How does a small protein grip a surface where long, charged lysine and arginine side chains lie among aromatic and aliphatic ones? Covering such a site means displacing water from both kinds of chemistry at once. That is the problem a ProQ/FinO domain-containing protein from the Rhizobium/Agrobacterium group poses for a 77-residue minibinder. All structures and outcomes here are computed predictions, with nothing measured in a lab.

Target sequence: MNDTTTKPLSPWKASRGTIKVDRYSLEAAKAVNALLNEPIAVLPSAEGETVLPFRIGINIGIEKRLRPDAALPDLRKALRCYTHSAAYLYATAQPDALRHDIDGKACEPVSEGDRLNARQSFLLVQERRKQRRQQRQSEDSAQNQADRSVKSSPAASS

Starting binder: SYEGLDEAGLERLFLYGFRAFKAGDDAATRAFAASISYNVLDRLQEVFKKYAKPLAKYVSYDEGQEFLDYLMYLKSD

The predicted pose of the binder on its target:
């Protein structure tokens, strides 16, 4: 331990307004909808759409809408990818965050404890992304030394 | 490019971006986020973790952390 990151975090105080879906969370939301009989309103379906934090227990209703030819573990994985995405966690951690039912209707505030948990999870997601970038950069540097030619770095894209 | 900045330069860069964030100028804050690389963002996080007087004098710990969280979100694309 060598810095202030072990200090307990407080919830965010200033709202950043509505939080738009990012590329990763949009792809994850589309993956959820693709496994359902029909798209659900609480999920974003296009760039620029707002991330809507889920009501507690929404997974039960979503799972009942699984397509007959789709696997429940795939749906659960897609939901986990979406709810652990940076944009979803950032939206859930907003001081004025609301939970939404499957129809996209606001139903209750996100509790202070859950807003803090979402902030903590957001930081963990960002730390894992940082570690993957640093590993990729190390692998790309070794490859670039071997190739000694013009080469696109995947790390620059995210 | 900010890749060559030393610690004092990174502290000044942090304060530059933070000024826009603190003022609520979202367009300027987003432009700042777009102007820095992931490497620079990582270094801004490390400089902020030290929380030395040049930053602590002008940036509350909570507000500085909220700024970094926002930058991380903006760059998550």
């Amino acid at each position: 331990m060598n810095d202030t990151t072990t200090k307990p975090l407080s919830p965010w105080k200033a709202s950043r307004g509505t939080i738009k879906v990012d590329r990763y969370s949009l792809e994850a939301a589309k993956a959820v909808n693709a496994l359902l009989n029909e798209p659900i309103a609480v999920l974003p379906s296009a760039e620029g759409e707002t991330v809507l934090p889920f009501r507690i227990g929404i997974n039960i209703g979503i799972e009942k809408r699984l397509r007959p030819d789709a696997a429940l573990p795939d749906l659960r994985k897609a939901l986990r990818c979406y709810t652990h995405s940076a944009a979803y966690l950032y939206a859930t951690a907003q001081p004025d965050a609301l939970r939404h039912d499957i129809d996209g209707k606001a139903c209750e505030p996100v509790s202070e404890g859950d807003r803090l948990n979402a902030r903590q999870s957001f930081l963990l997601v960002q730390e894992r992304r940082k570690q993957r970038r640093q590993q990729r950069q190390s692998e790309d540097s070794a490859q670039n030394q071997a190739d000694r030619s013009v080469k696109s770095s995947p790390a620059a894209s995210s | 490019s900010y890749e060559g900045l030393d610690e004092a330069g990174l502290e000044r860069l942090f304060l530059y971006g933070f000024r826009a964030f603190k003022a609520g100028d979202d367009a300027a804050t987003r432009a700042f986020a777009a102007s820095i690389s992931y490497n620079v963002l990582d270094r801004l996080q490390e400089v902020f973790k030290k929380y030395a007087k040049p930053l602590a004098k002008y940036v509350s710990y909570d507000e500085g952390q909220e700024f970094l969280d926002y930058l991380m979100y903006l760059k998550s694309d």

Each mutant is built on and compared with the incumbent, the best design so far. Replacements are always in the binder.

Q: What does E66R, in helix 5, do?

A: It is predicted to be damaging. E66 rests against the target's W12 and hydrogen-bonds to its K13 backbone, whereas the mutant cannot be placed reliably. A positive charge may be unwelcome beside this basic loop.

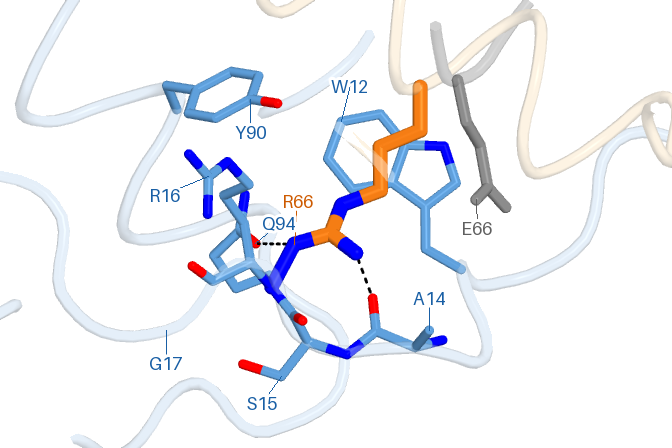
E66R near target W12, R16 and Y90, with the old side chain gray, the new one orange and target residues blue. Here and below, any dashes link polar atoms that lie close in one sampled model; the text counts only contacts that most of the models share.

Q: How about E66K, with K49R in helix 3?

A: This is also predicted to be damaging. K49 has no stable contact to lose, which casts suspicion on the charge reversal at 66, but the modelled complex is too uncertain to tell.

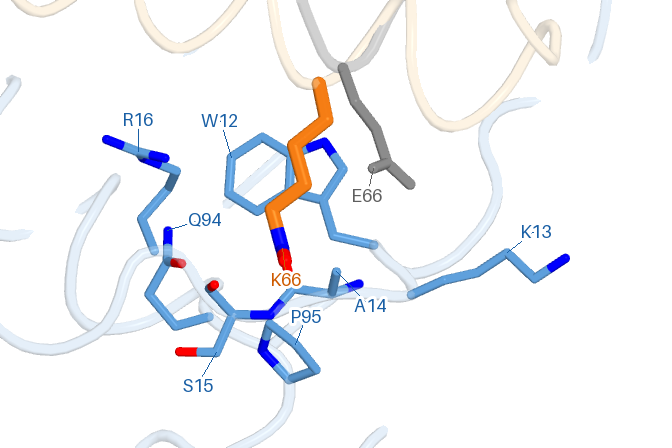
E66K beside target W12, K13 and R16.

Q: What happens with E66D plus F21K in helix 1?

A: The prediction is a damaging one, with no dependable binding mode. Aspartate keeps the charge but shortens the reach, while lysine puts a cation where F21 lay against the target's R16. Either could be responsible.

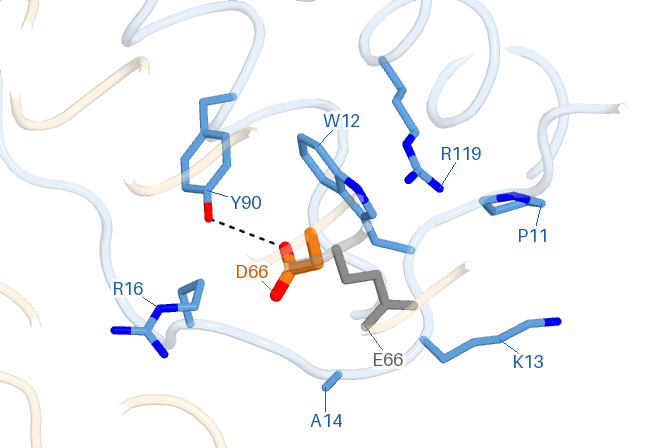
E66D with target W12, K13 and R119.

Q: And E66D, Y73E and K75R, all in helix 5?

A: The trio comes out as damaging, its placement uncertain. K75 has no regular partner, but Y73 nestles among the target's I19, A87, Y90 and F122, a hydrophobic pocket that probably suits a carboxylate poorly.

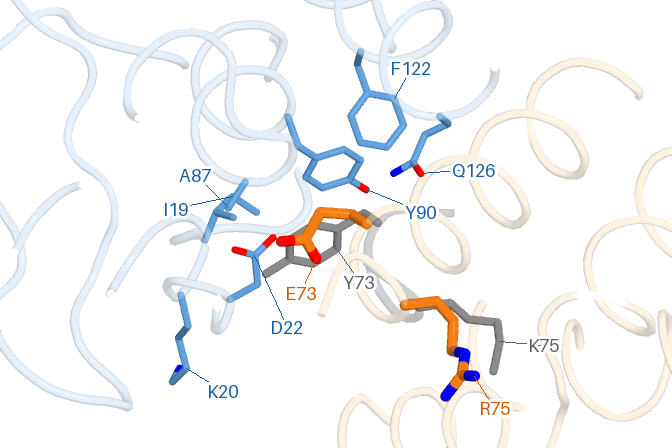
Y73E and K75R near target I19, A87, Y90 and F122.

Q: What about D42A in helix 3 and S76A in helix 5?

A: They are predicted to be damaging, and no trustworthy arrangement emerges. Alanines can supply neither the salt bridge from D42 to target R133 nor the hydrogen bond from the S76 side chain to target D22.

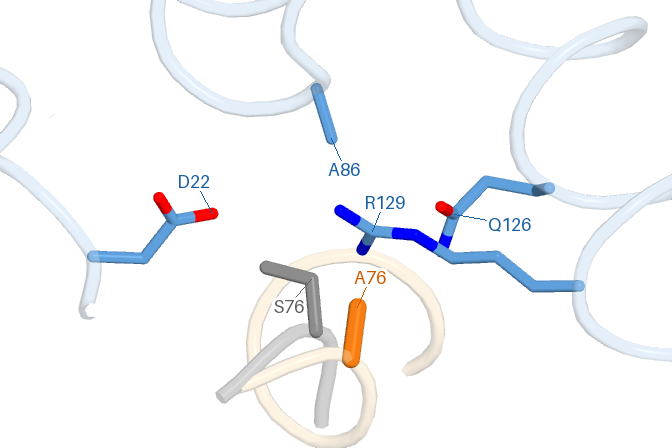
S76A near target D22, Q126 and R129.

Q: How do D69E and Y73L fare in helix 5?

A: They are predicted to be strongly advantageous, and this mutant becomes the incumbent. E69 keeps the hydrogen bond to target W12 and the salt bridge to target R119, and its longer chain also reaches the target's L123. L73 loses tyrosine's hydrogen bond to the target's K20 backbone but touches the same pocket residues. Better reach and a better hydrophobic fit are both plausible, though their shares cannot be separated.

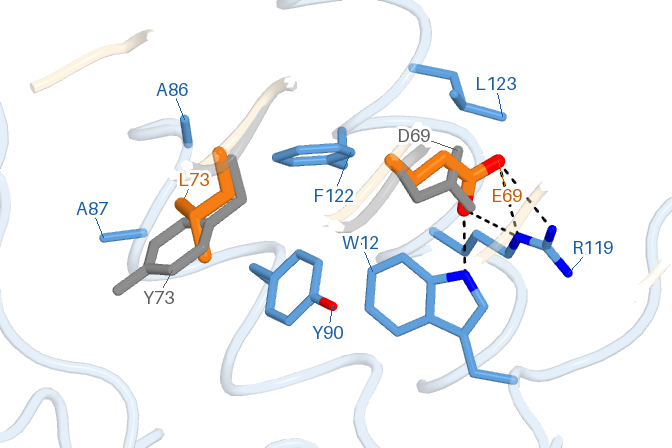
Y73L and D69E among target W12, Y90, R119, F122 and L123.

Q: What comes of Y38N in helix 3, K53E in a loop and D62E in helix 5?

A: The set is predicted to be advantageous and is carried forward. D62 pairs with target K7 in the incumbent, whereas E62 lies along target K13 and forms a salt bridge there. N38 meets target R133 as tyrosine did, and position 53 stays out of contact. Binder M72 and S76 also gain contacts, so the credit belongs to the set.

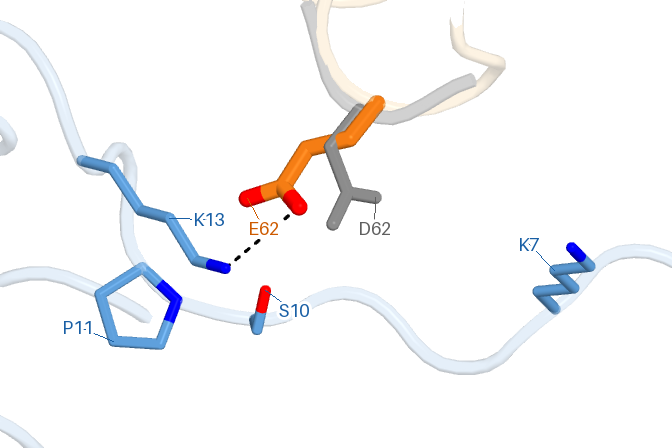
D62E with target K7 and K13.

Q: What of N39Q in helix 3, L73F, and D77W at the C-terminus?

A: Together they are predicted to be damaging. Q39 loses a faint touch on target Q137, F73 keeps leucine's neighbours, and W77 spreads over the target's K20, V21 and D22. Binder M72 slips off target L123, but the contacts identify no clear culprit.

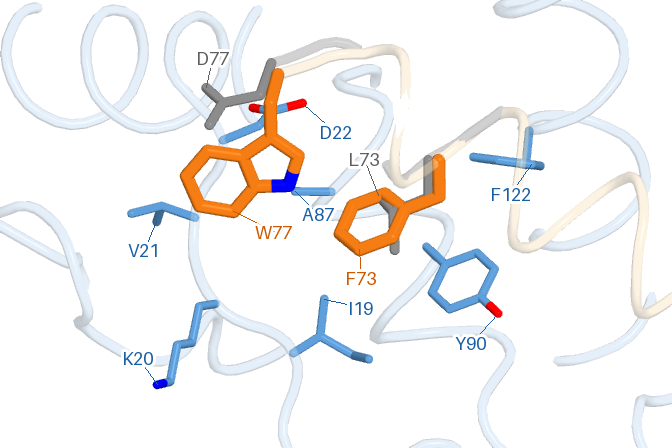
L73F and D77W beside target I19, K20, V21, D22 and F122.

Q: How does the design respond to D42E with M72I and K75G in helix 5?

A: The computed effect is severely damaging. E42 preserves the bridge to target R133, I72 lacks methionine's contact with target L123, and G75 gives up a glancing one with target R129. Glycine and β-branched isoleucine may also destabilize the helix.

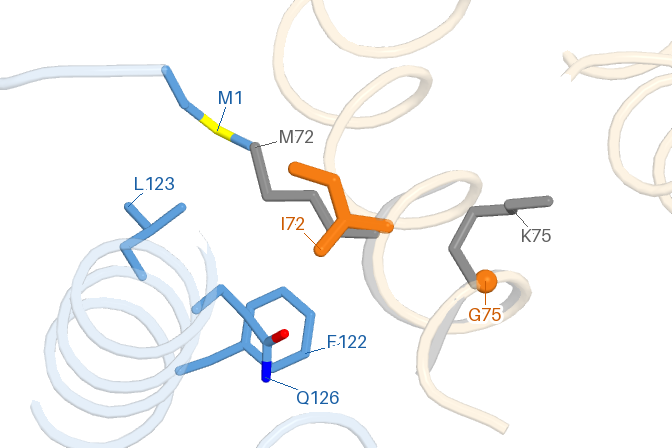
M72I and K75G near target F122, L123 and Q126.

Q: What does L73V do alone?

A: It is predicted to be severely damaging. Valine still meets the target's Y90 and F122 but no longer its I19 and A87. One carbon smaller, it appears too short to span the pocket.

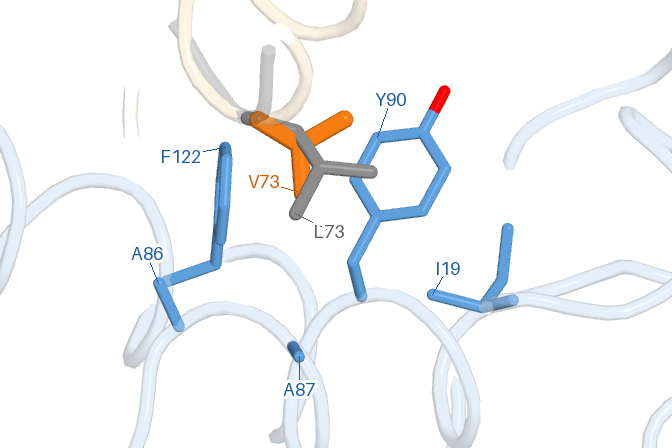
L73V among target I19, A87, Y90 and F122.

Q: And N38D with Y70R in helix 5?

A: This pair is modelled as damaging. D38 stays against target R133. Y70 lies against the target's R16 and Y90, and arginine retains only the latter, perhaps repelled by R16. A new salt bridge from binder E66 to that target arginine evidently does not compensate.

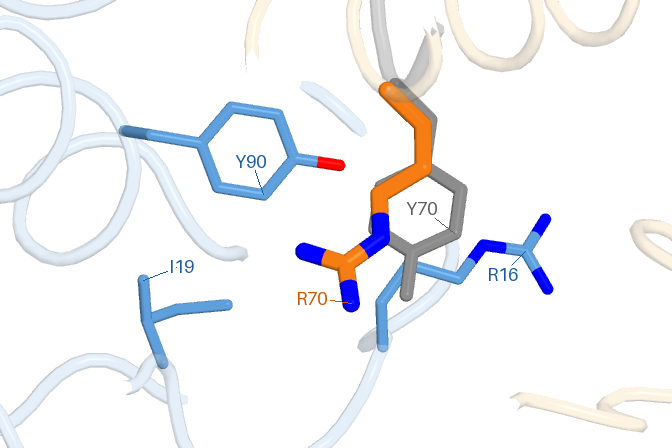
Y70R with target R16, I19 and Y90.

Q: What is the effect of S76N?

A: It is predicted to be tolerated, with no real change, so the incumbent stays. Asparagine keeps serine's hydrogen bond to target Q126 and adds bonding to target R129. Such bonds may do little more than replace those made with water.

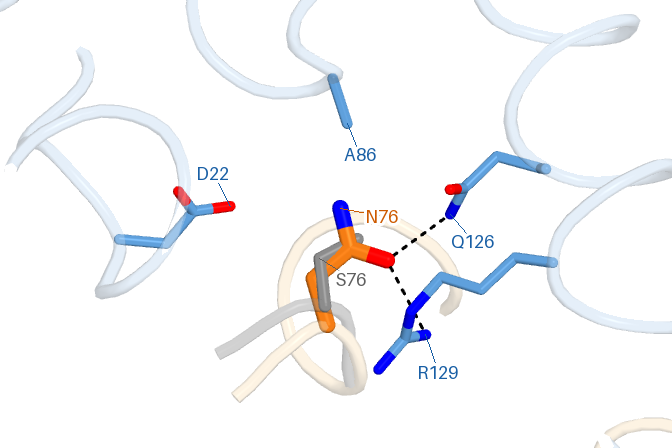
S76N beside target Q126 and R129.

Q: How about N39I?

A: It too is tolerated in the prediction, and is not adopted. Isoleucine leans on target Q137, which asparagine only grazes, but some packing is lost elsewhere.

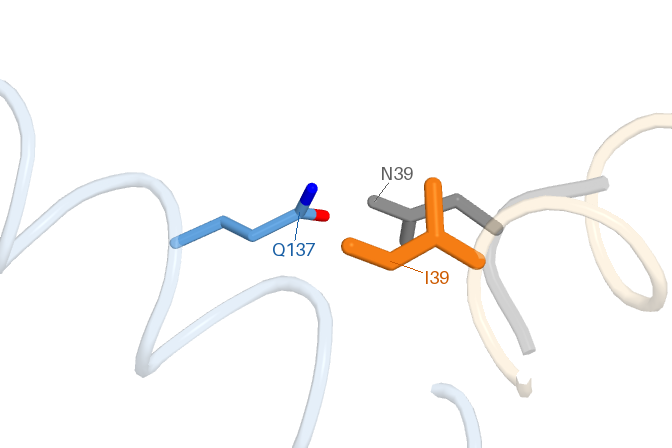
N39I next to target Q137.

Q: What happens with L73K?

A: The model finds it severely damaging. Lysine hydrogen-bonds to the target's K20 backbone and keeps the pocket contacts except for A87. The cost of stripping water from its charge probably outweighs that bond.

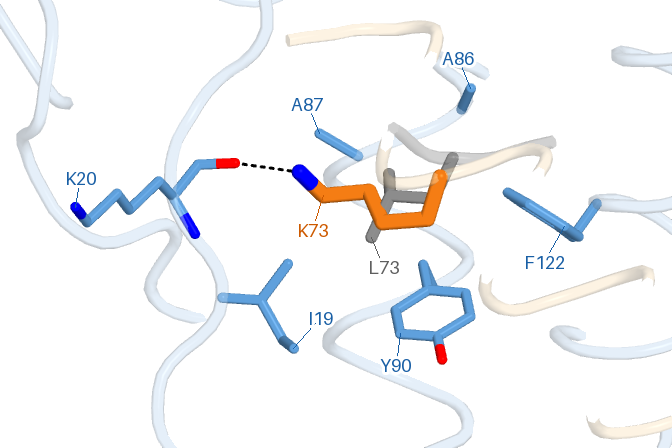
L73K among target I19, K20, Y90 and F122.

Q: What does D77Y do?

A: It is predicted to be advantageous and joins the incumbent. Aspartate only brushes the target's D22 and R23, while tyrosine covers its K20, V21 and D22 and hydrogen-bonds to the K20 backbone. Removing an acid near D22 may help too. Tryptophan covered the same stretch without that bond, though its companion replacements blur the comparison.

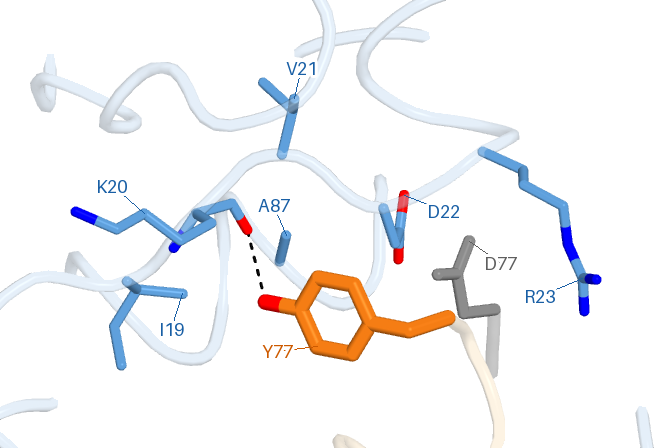
D77Y along target K20, V21 and D22.

Q: How does S76K fare?

A: It is predicted to be severely damaging. S76 now hydrogen-bonds to target D22, whereas lysine merely skims target R129, and neighbouring Y77 loses hold of the target's K20 and V21. Given that asparagine was tolerated, length or positive charge is the likely trouble.

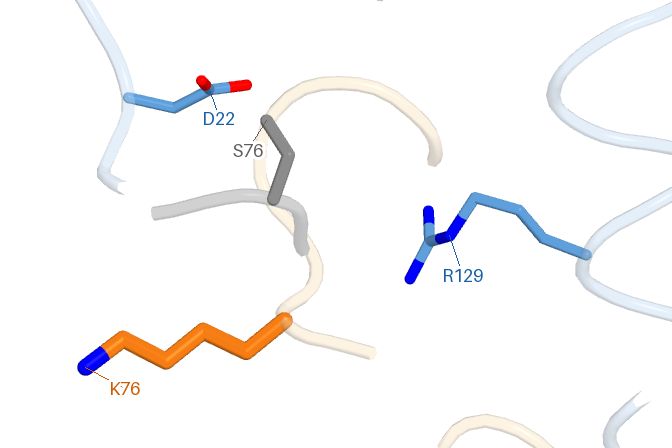
S76K with target D22 and R129.

Q: And Y70A?

A: The predicted result is severely damaging. Alanine loses target R16 and scarcely reaches target Y90, while binder L73 parts from target I19. That last loss also accompanied Y70R, suggesting that the ring supports the adjacent pocket packing.

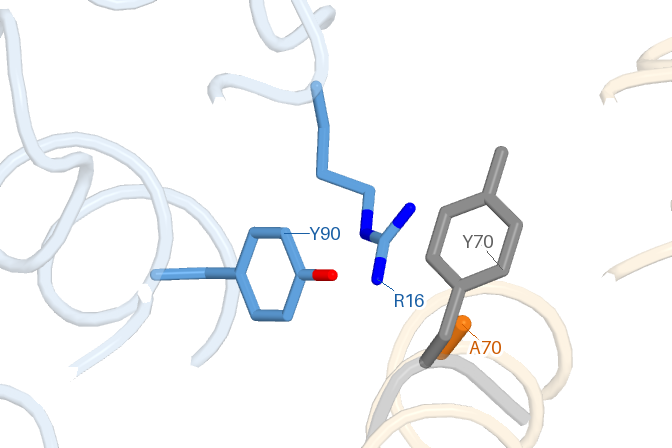
Y70A beside target R16 and Y90.

Q: What follows from N39R with E69Q?

A: The pair is predicted to be damaging. R39 loses the light touch on target Q137. Q69 still bonds to target W12, but drops target F122 and trades the salt bridge with target R119 for a hydrogen bond. The missing charge is a likely, though unisolated, cause.

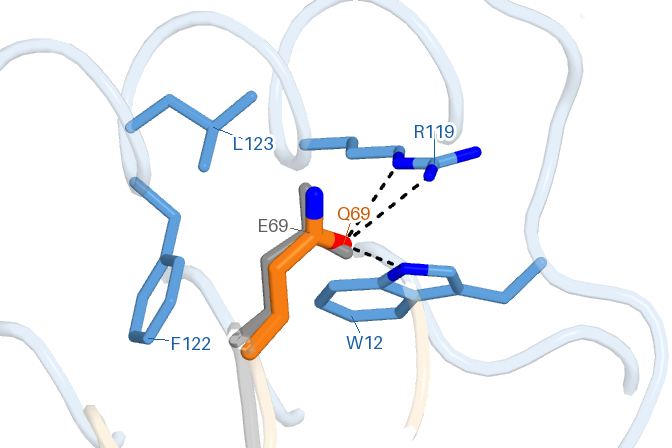
E69Q among target W12, R119, F122 and L123.

Q: What about D42Q, K49R and L73V?

A: The combination is modelled as severely damaging, with no reliable placement. Q42 removes the charge that paired with target R133, position 49 remains positive where lysine sat near target K130, and valine at 73 was already very costly alone.

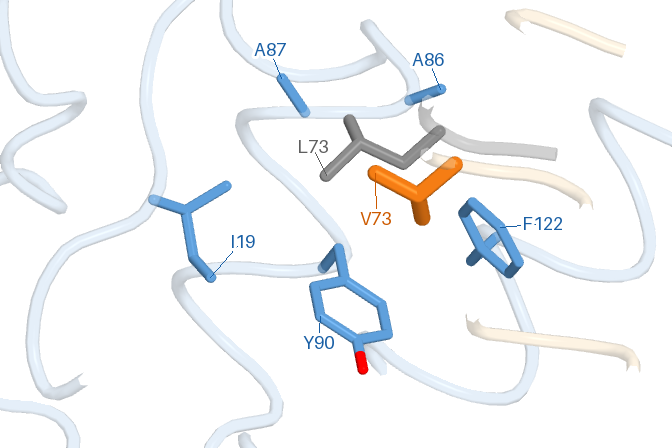
L73V with target I19, A86, A87, Y90 and F122.

The best design carries Y38N, K53E, D62E, D69E, Y73L and D77Y. It is predicted to be far better than the start, with a confidently modelled interface.

Final binder: SYEGLDEAGLERLFLYGFRAFKAGDDAATRAFAASISNNVLDRLQEVFKKYAEPLAKYVSYEEGQEFLEYLMLLKSY

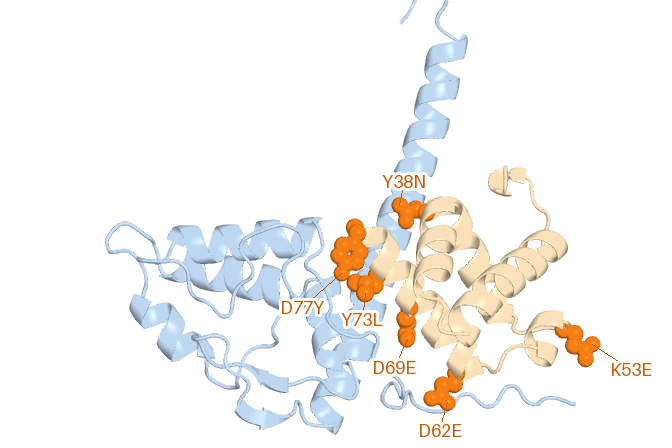
The final complex, with the target pale blue, the binder pale orange and side chains that differ from the start as orange spheres.

The predictions favor a hydrophobic centre on helix 5: leucine at 73 spanning the target's I19, A87, Y90 and F122, tyrosine at 70 against its R16 and Y90, and methionine at 72 along its F122 and Q126. At the binder's end, they favor a small, neutral polar residue at 76 and a tyrosine at 77 that both packs and hydrogen-bonds.

Around that centre, the favored design sets acids against the target's bases: binder D42, E46, E62 and E69 pair with target R133, K130, K13 and R119 respectively, while binder E66 rests on target W12. The predictions argue against positive charge at 66 or 76, a shorter or charged side chain at 73, and losing the ring at 70. Extra contacts at 39 or 76 bring no predicted gain by themselves.